# Recognizing a basic surface on translation initiation factor 1A

A site rich in arginine and lysine poses a problem of balance. Its charges invite salt bridges, but each bridge costs both partners some of their hydration, and the nonpolar groups nearby need a close fit of their own. Translation initiation factor 1A from Archaeoglobus fulgidus presents such a site to the antibody Fv considered here.

Target sequence: MSSEDDVIRVRLPDRKKGELFGVVTSMLGAGHIKVRCEDGVERLARIPGKMRKKIWIREGDVVIVVPWSFQKDRADIVWRYTNPQVEWLERKGYLKF

Starting Fv: VH: QVQLQESGPGLVKPSETLSLTCTVSGFSVSRYDWHWVRQAPGKGLEWLGVIDPDGDTEYNTPFTSRLTISVDTSKNQFSLKLSSVTAADTAVYYCARESVGELEHWGQGTLVTVSS VL: EIVLTQSPDFQSVTPKEKVTITCRASQSVDKALHWYQQKPDQSPKLLIKHATESVSGIPSRFSGSGSGTDFTLTINSLEAEDAATYYCQQTGDLLSTFGQGTKLEIK

Predicted complex (target, then binder):
Amino acid sequence: MSSEDDVIRVRLPDRKKGELFGVVTSMLGAGHIKVRCEDGVERLARIPGKMRKKIWIREGDVVIVVPWSFQKDRADIVWRYTNPQVEWLERKGYLKF
Amino acid sequence: QVQLQESGPGLVKPSETLSLTCTVSGFSVSRYDWHWVRQAPGKGLEWLGVIDPDGDTEYNTPFTSRLTISVDTSKNQFSLKLSSVTAADTAVYYCARESVGELEHWGQGTLVTVSS
Amino acid sequence: EIVLTQSPDFQSVTPKEKVTITCRASQSVDKALHWYQQKPDQSPKLLIKHATESVSGIPSRFSGSGSGTDFTLTINSLEAEDAATYYCQQTGDLLSTFGQGTKLEIK
Repeated sequence: MSSEDDVIRVRLPDRKKGELFGVVTSMLGAGHIKVRCEDGVERLARIPGKMRKKIWIREGDVVIVVPWSFQKDRADIVWRYTNPQVEWLERKGYLKF
Repeated sequence: QVQLQESGPGLVKPSETLSLTCTVSGFSVSRYDWHWVRQAPGKGLEWLGVIDPDGDTEYNTPFTSRLTISVDTSKNQFSLKLSSVTAADTAVYYCARESVGELEHWGQGTLVTVSS
Repeated sequence: EIVLTQSPDFQSVTPKEKVTITCRASQSVDKALHWYQQKPDQSPKLLIKHATESVSGIPSRFSGSGSGTDFTLTINSLEAEDAATYYCQQTGDLLSTFGQGTKLEIK
């Protein structure tokens, strides 16, 4: 186990839940953002109310989304990465999309 | 089609609690943000508050101490309670479904009169 | 709180003419501004979303423009059934607000 890599404790998408990486491309207001997802699909994502109150999401942020099961162009935001976490993800090759 | 229907007492006594329910059909209450809006007779629209799919709420500032919005997923409903009412709370109350900020679907509205 | 101020409060209008209604926000709401029509004894009906976007089922004579703080609803050839009260709504903030309304009546 590498304790230096574990210090950051970077969350990864849970693929069994359909979670994907994405990059925020625009802010639409009312807790909605457009996200360019790693599968090549741009989605309209909802930011849950509890998350909107705790964190500020901006254009260019890296996020985890979970697409809606019956509407492929919609998703929920489930995570926003900090700058150190994004740098770690880049070093490990996770953000090649 | 998505349909919203407000229900509740049309007459409420001063100092009591106004309680309304919005019944949603054609869509799951668990997927969108749901709003309450009211309109006093002859007046404009007044936004009251919103509840999201996770049960998180936001209330318009004058109502933060008196207003509760809640959701009942088993009945596909969401509700409004407004405590300590006065004649100033007499209004038509609307429930509505948000899309991306905009209120795309509205109930027909229900008049609530606050009178002794 | 973001205050929306509509102008005019009331306008008597002639059929077939162009009508404009303005909405000014006290601070920027970007494009998060929506327009509604309300006829007597009816629920509000969404006309324009996100400042400029059309809504399915709404006549093409209705259009919206603006961004930031200054917004306009335009009716390009007024019909008699357009006599109603019009509201703007902002959703750029967690606390949404409506303008005070603009009532249009037919001359």

All structures and binding outcomes here are computed, and none comes from measurement. Numbering is sequential along each chain and follows no antibody scheme.

The target's site includes L28, H32, L44 and R46 on strands, G49, K50, R52 and K53 in a helical stretch, and A30, W68 and F70 in loops. Each design mutates the best one so far, called the reference, and is compared with it. A mutation is carried forward only when its design becomes the reference.

## Along the target's helix

Predicted affinity after L to T at light-chain position 94 is essentially unchanged. This CDR-L3 leucine rests against target R52. The smaller threonine cannot be placed reliably, so the contacts do not explain the tolerance.

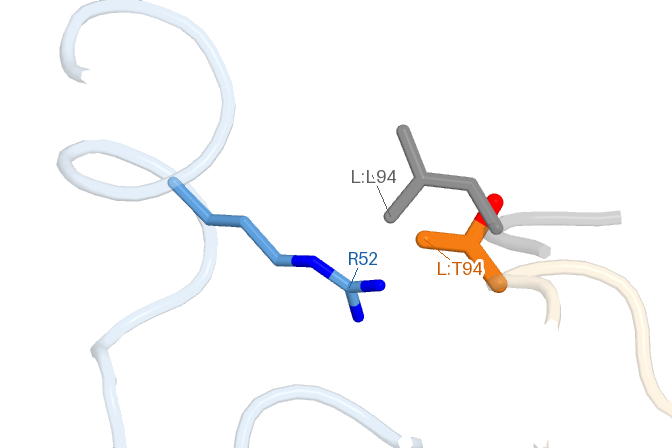
Light-chain L to T at position 94 beside target R52, with the old side chain gray, the new one orange and the target blue. Dashes in these pictures mark polar contacts in a single prediction; the text goes by what most predictions agree on, which may be fewer bonds.

With E to D at heavy-chain position 58, the interface is predicted to bind better, and this design becomes the reference. Either acid forms a salt bridge from CDR-H2 to target K53, but light-chain L94 now also lies against that lysine. The shorter side chain may let the neighboring groups settle more favorably.

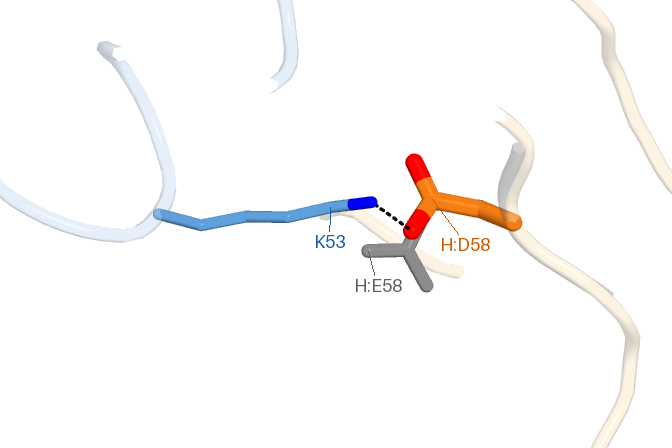
Heavy-chain E to D at position 58, with target K53.

On changing T to Q at heavy-chain position 57, computed binding stays put. This CDR-H2 residue hydrogen-bonds to target K53 through its backbone, a contact that survives the exchange of side chains.

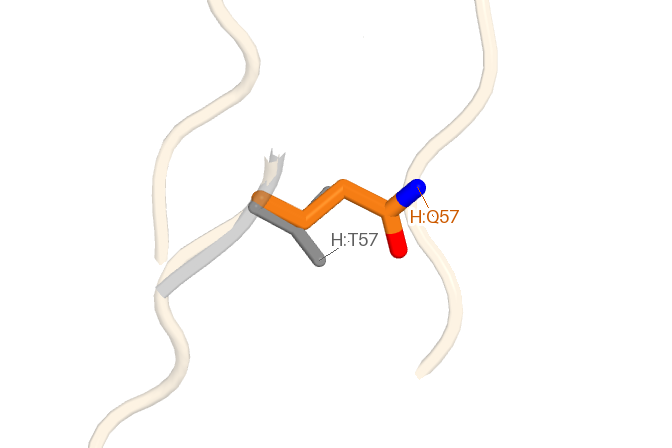
Heavy-chain T to Q at position 57, with no target residue near enough to draw.

The L to D mutation at light-chain position 94 seems to do little to predicted binding. Leucine touches target R52 and K53, whereas aspartate lies against R52 alone and forms a salt bridge with it. Elsewhere, the heavy-chain S99 backbone gains a hydrogen bond to target R74, while heavy-chain R31 leaves target F70. The gains and losses plausibly cancel.

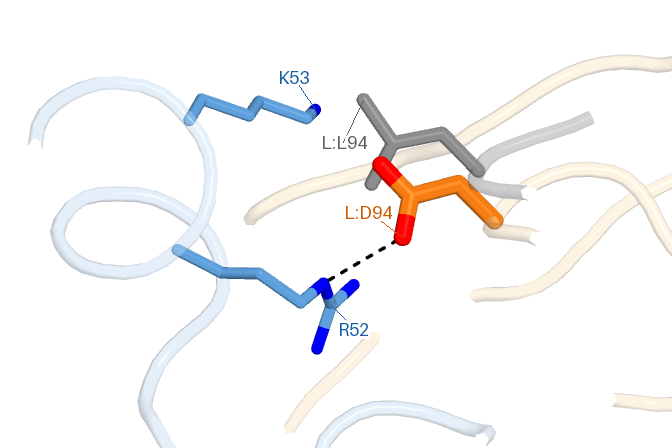
Light-chain L to D at position 94, with target R52 and K53.

Modelled affinity after D to W at heavy-chain position 56 is reduced. The CDR-H2 aspartate sits against target G49 and K50 and pairs with K53. Tryptophan touches G49 and R52 but has no charge to offer K53. The salt bridge from heavy-chain D54 to target R46 and the backbone bond from heavy-chain T57 also disappear. New bridges from heavy-chain D33 to target R46 and R52 apparently fail to compensate.

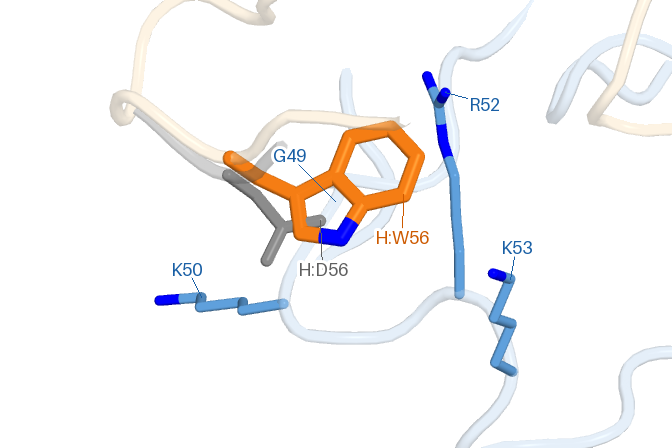
Heavy-chain D to W at position 56, with target G49, K50, R52 and K53.

## The aromatic loop and neighboring strands

With R to K at heavy-chain position 31, the interface is expected to bind much as before. Both long side chains reach from CDR-H1 to lie against target F70. The backbone hydrogen bond between light-chain T91 and target A30 is lost without evident cost.

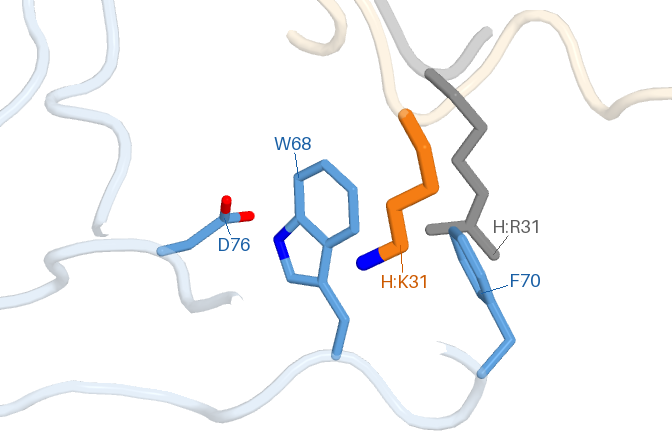
Heavy-chain R to K at position 31, with target W68, F70 and D76.

On changing G to R at heavy-chain position 101, predicted binding goes down sharply. The CDR-H3 glycine only grazes target A30, and the arginine has no dependable placement. Lack of room, a backbone shape that needs glycine, or repulsion from the basic target could each contribute.

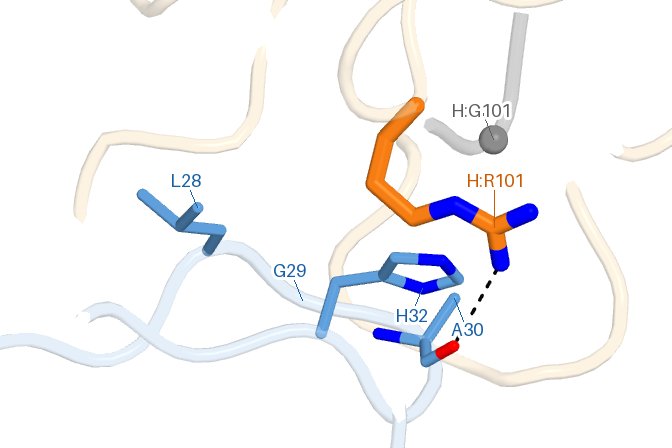
Heavy-chain G to R at position 101, with target L28, G29, A30 and H32.

The P to M mutation at heavy-chain position 53 seems to make little difference to computed binding. Proline in CDR-H2 contacts target R46, and methionine extends to W68 as well. Heavy-chain D52 gains a salt bridge to target R52 while heavy-chain D56 loses its bridge to K53, which may amount to an even trade.

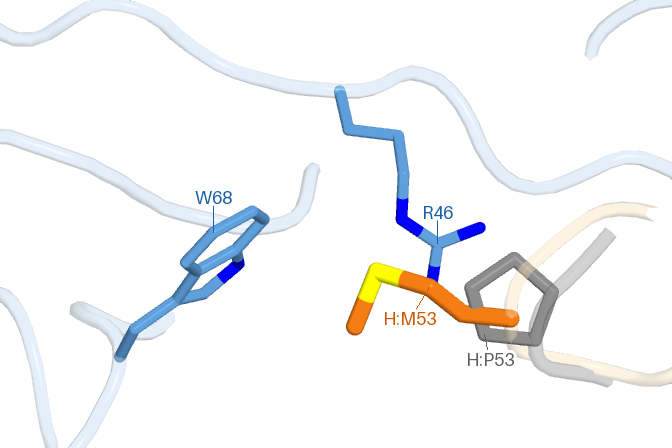
Heavy-chain P to M at position 53, with target R46 and W68.

Predicted affinity after V to L at heavy-chain position 100 is greatly reduced. This CDR-H3 valine fits against target H32 and L44. Leucine's position is uncertain, but so large a penalty for one extra carbon suggests a tight requirement for shape.

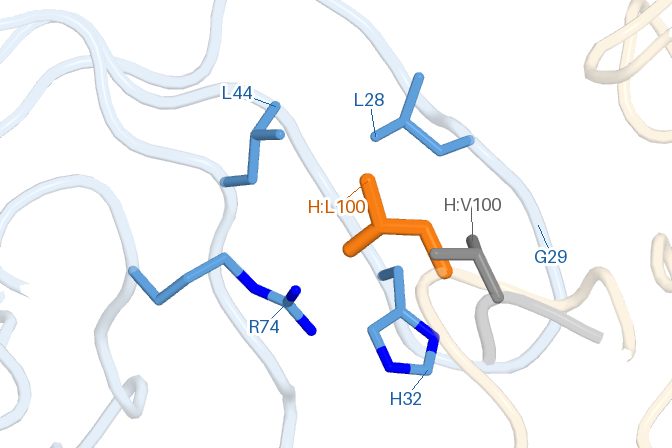
Heavy-chain V to L at position 100, with target L28, G29, H32, L44 and R74.

## CDR-H2 across the basic patch

With P to L at heavy-chain position 53, the interface is predicted to bind better, and this design, which retains heavy-chain D58, becomes the reference. Leucine keeps the contact with target R46 and adds W68. As with methionine, heavy-chain D52 gains a bridge to target R52 and heavy-chain D56 loses one to K53. The contacts therefore do not explain leucine's advantage, although its less flexible side chain may cost less to immobilize.

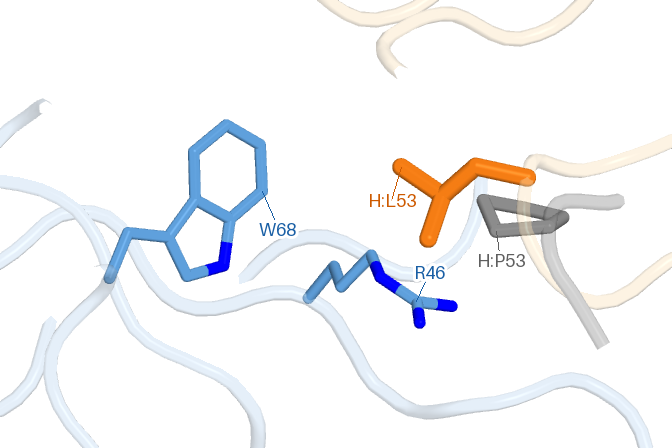
Heavy-chain P to L at position 53, with target R46 and W68.

On changing D to S at heavy-chain position 56, modelled binding falls steeply. In this reference, aspartate lies against target G49 and hydrogen-bonds to the K50 backbone. Serine cannot be located with confidence. Since a small and a large neutral replacement both fare worse, the carboxylate probably suits this part of the helix.

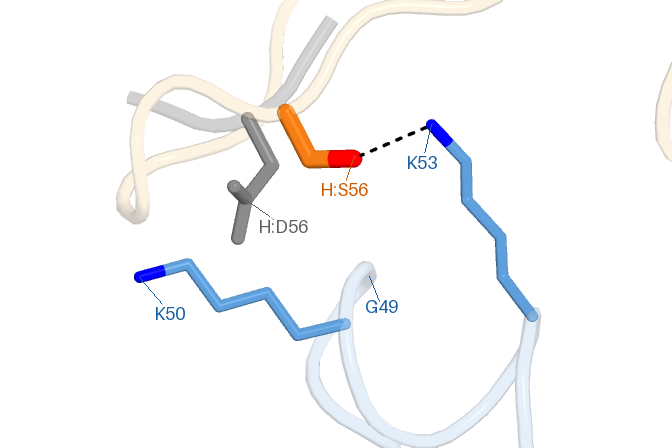
Heavy-chain D to S at position 56, with target G49, K50 and K53.

The D to W mutation at heavy-chain position 54 seems to hurt predicted binding badly. It removes an acid that pairs with target R46, and the tryptophan finds no reliable position. Lost charge and added bulk are both plausible causes.

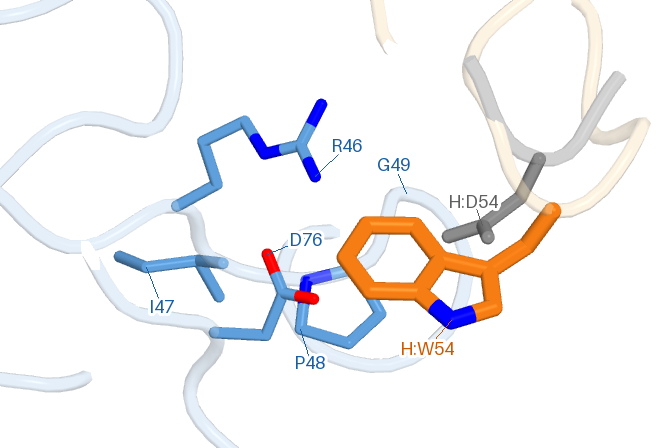
Heavy-chain D to W at position 54, with target R46, I47, P48, G49 and D76.

## Around target L28 and R46

Computed affinity after H to V at light-chain position 50 is reduced. The CDR-L2 histidine merely brushes target L28, whereas valine packs against it. Heavy-chain E98 and S99 gain hydrogen bonds to target H32, but heavy-chain L53 loses target W68. A closer fit on one side may come at the expense of the other.

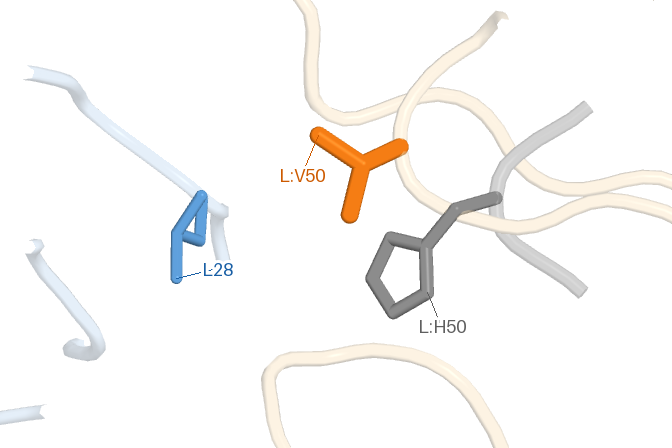
Light-chain H to V at position 50, with target L28.

With D to N at heavy-chain position 52, the interface is predicted to bind about as well. Aspartate bridges from CDR-H2 to target R46 and R52 and hydrogen-bonds to the G49 backbone, while asparagine only skims G49. Its neighbors may compensate: heavy-chain D54 takes up a bond to the G49 backbone, and heavy-chain D56 pairs with K53 again.

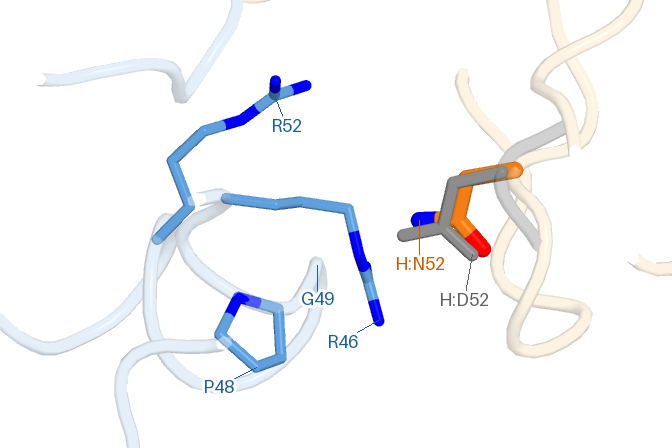
Heavy-chain D to N at position 52, with target R46, P48, G49 and R52.

On changing L to Q at heavy-chain position 53, expected binding holds level. Glutamine also spans target R46 and W68, so a purely nonpolar side chain appears unnecessary. Heavy-chain Y32 gains contacts with target W68, F70 and Q71, perhaps offsetting the lost bridge from heavy-chain D52 to target R52.

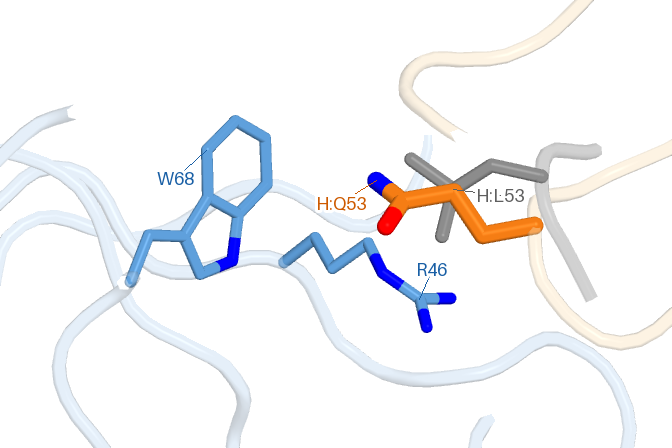
Heavy-chain L to Q at position 53, with target R46 and W68.

The E to L mutation at heavy-chain position 98 seems to leave predicted binding where it is. The CDR-H3 glutamate scarcely reaches target A30 and H32, while leucine settles against the nonpolar A30. Light-chain H50 engages target L28, but heavy-chain L53 and V100 lose target W68 and H32 respectively, suggesting that the packing is mostly redistributed.

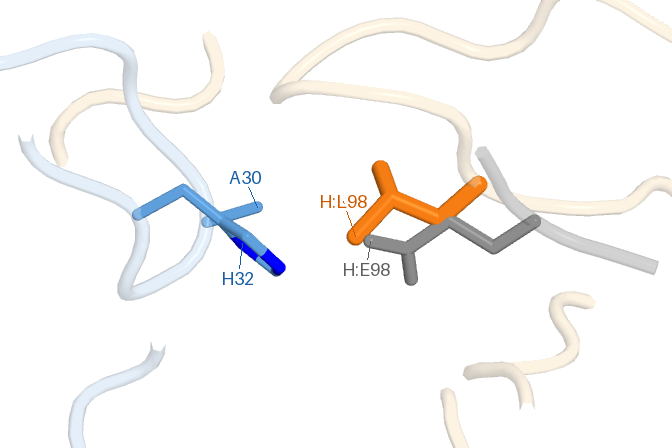
Heavy-chain E to L at position 98, with target A30 and H32.

## The helical and aromatic flanks

Predicted affinity after D to Q at heavy-chain position 58 is slightly improved, and this design becomes the reference. Aspartate by now bridges to target R52 and K53, whereas glutamine makes only glancing contact with K53. Heavy-chain D56 recovers its bridge to K53, and heavy-chain D52 loses its bridge to R52. The contacts do not readily explain the gain, though a neutral amide may relieve crowding among the loop's acids.

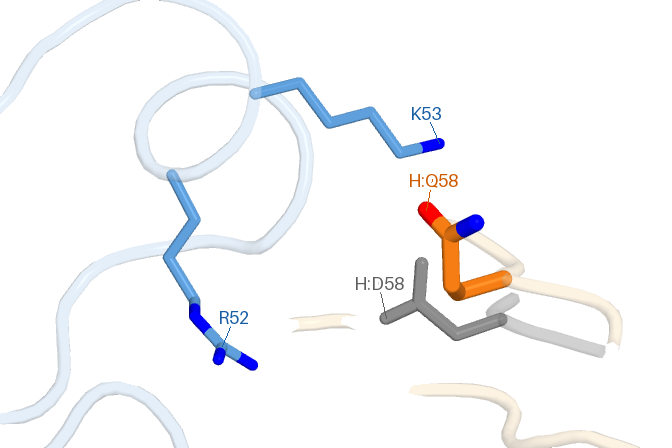
Heavy-chain D to Q at position 58, with target R52 and K53.

With R to Y at heavy-chain position 31, the interface is predicted to bind far worse. Arginine touches target F70, while tyrosine reaches both W68 and F70, joined on that loop by heavy-chain F27 and Y32. However, heavy-chain D52 and D54 both lose their bridges to target R46, and light-chain T91 loses its bond to target A30. The aromatic cluster may draw the antibody away from its polar partners.

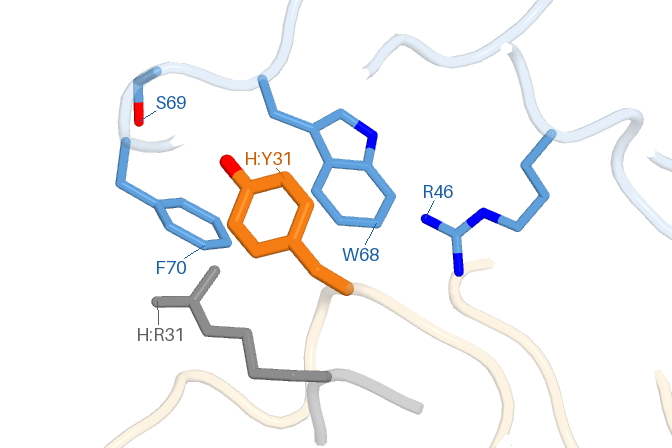
Heavy-chain R to Y at position 31, with target R46, W68, S69 and F70.

## The whole interface

The best design carries P to L at heavy-chain position 53 and E to Q, by way of D, at heavy-chain position 58. It is predicted to bind far better than the starting Fv, with moderate confidence in the modelled interface.

Final Fv: VH: QVQLQESGPGLVKPSETLSLTCTVSGFSVSRYDWHWVRQAPGKGLEWLGVIDLDGDTQYNTPFTSRLTISVDTSKNQFSLKLSSVTAADTAVYYCARESVGELEHWGQGTLVTVSS VL: EIVLTQSPDFQSVTPKEKVTITCRASQSVDKALHWYQQKPDQSPKLLIKHATESVSGIPSRFSGSGSGTDFTLTINSLEAEDAATYYCQQTGDLLSTFGQGTKLEIK

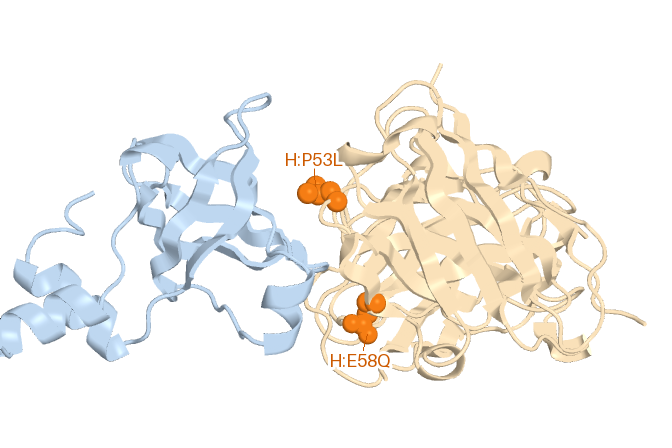
The final complex, with the target pale blue, the binder pale orange and the side chains that differ from the start as orange spheres.

The predictions favor acids at particular places in CDR-H2: heavy-chain D54 facing target R46, and heavy-chain D56 against target G49, K50 and K53. Other salt bridges are dispensable, since heavy-chain position 52 accepts asparagine and position 58 slightly prefers glutamine to aspartate. Heavy-chain position 53 is best served by leucine or glutamine spanning target R46 and W68.

In CDR-H3, the predictions favor compact residues, with heavy-chain V100 against target L28 and H32, and G101 beside it. Heavy-chain position 31 takes arginine or lysine against target F70, and light-chain position 50 prefers histidine to valine. Heavy-chain T57 and light-chain T91 contribute through their backbones, while light-chain position 94 tolerates varied chemistry. The changes to avoid are enlarging heavy-chain positions 100 or 101, replacing the heavy-chain aspartates at 54 or 56, and adding aromatic packing that costs target R46 its acidic partners.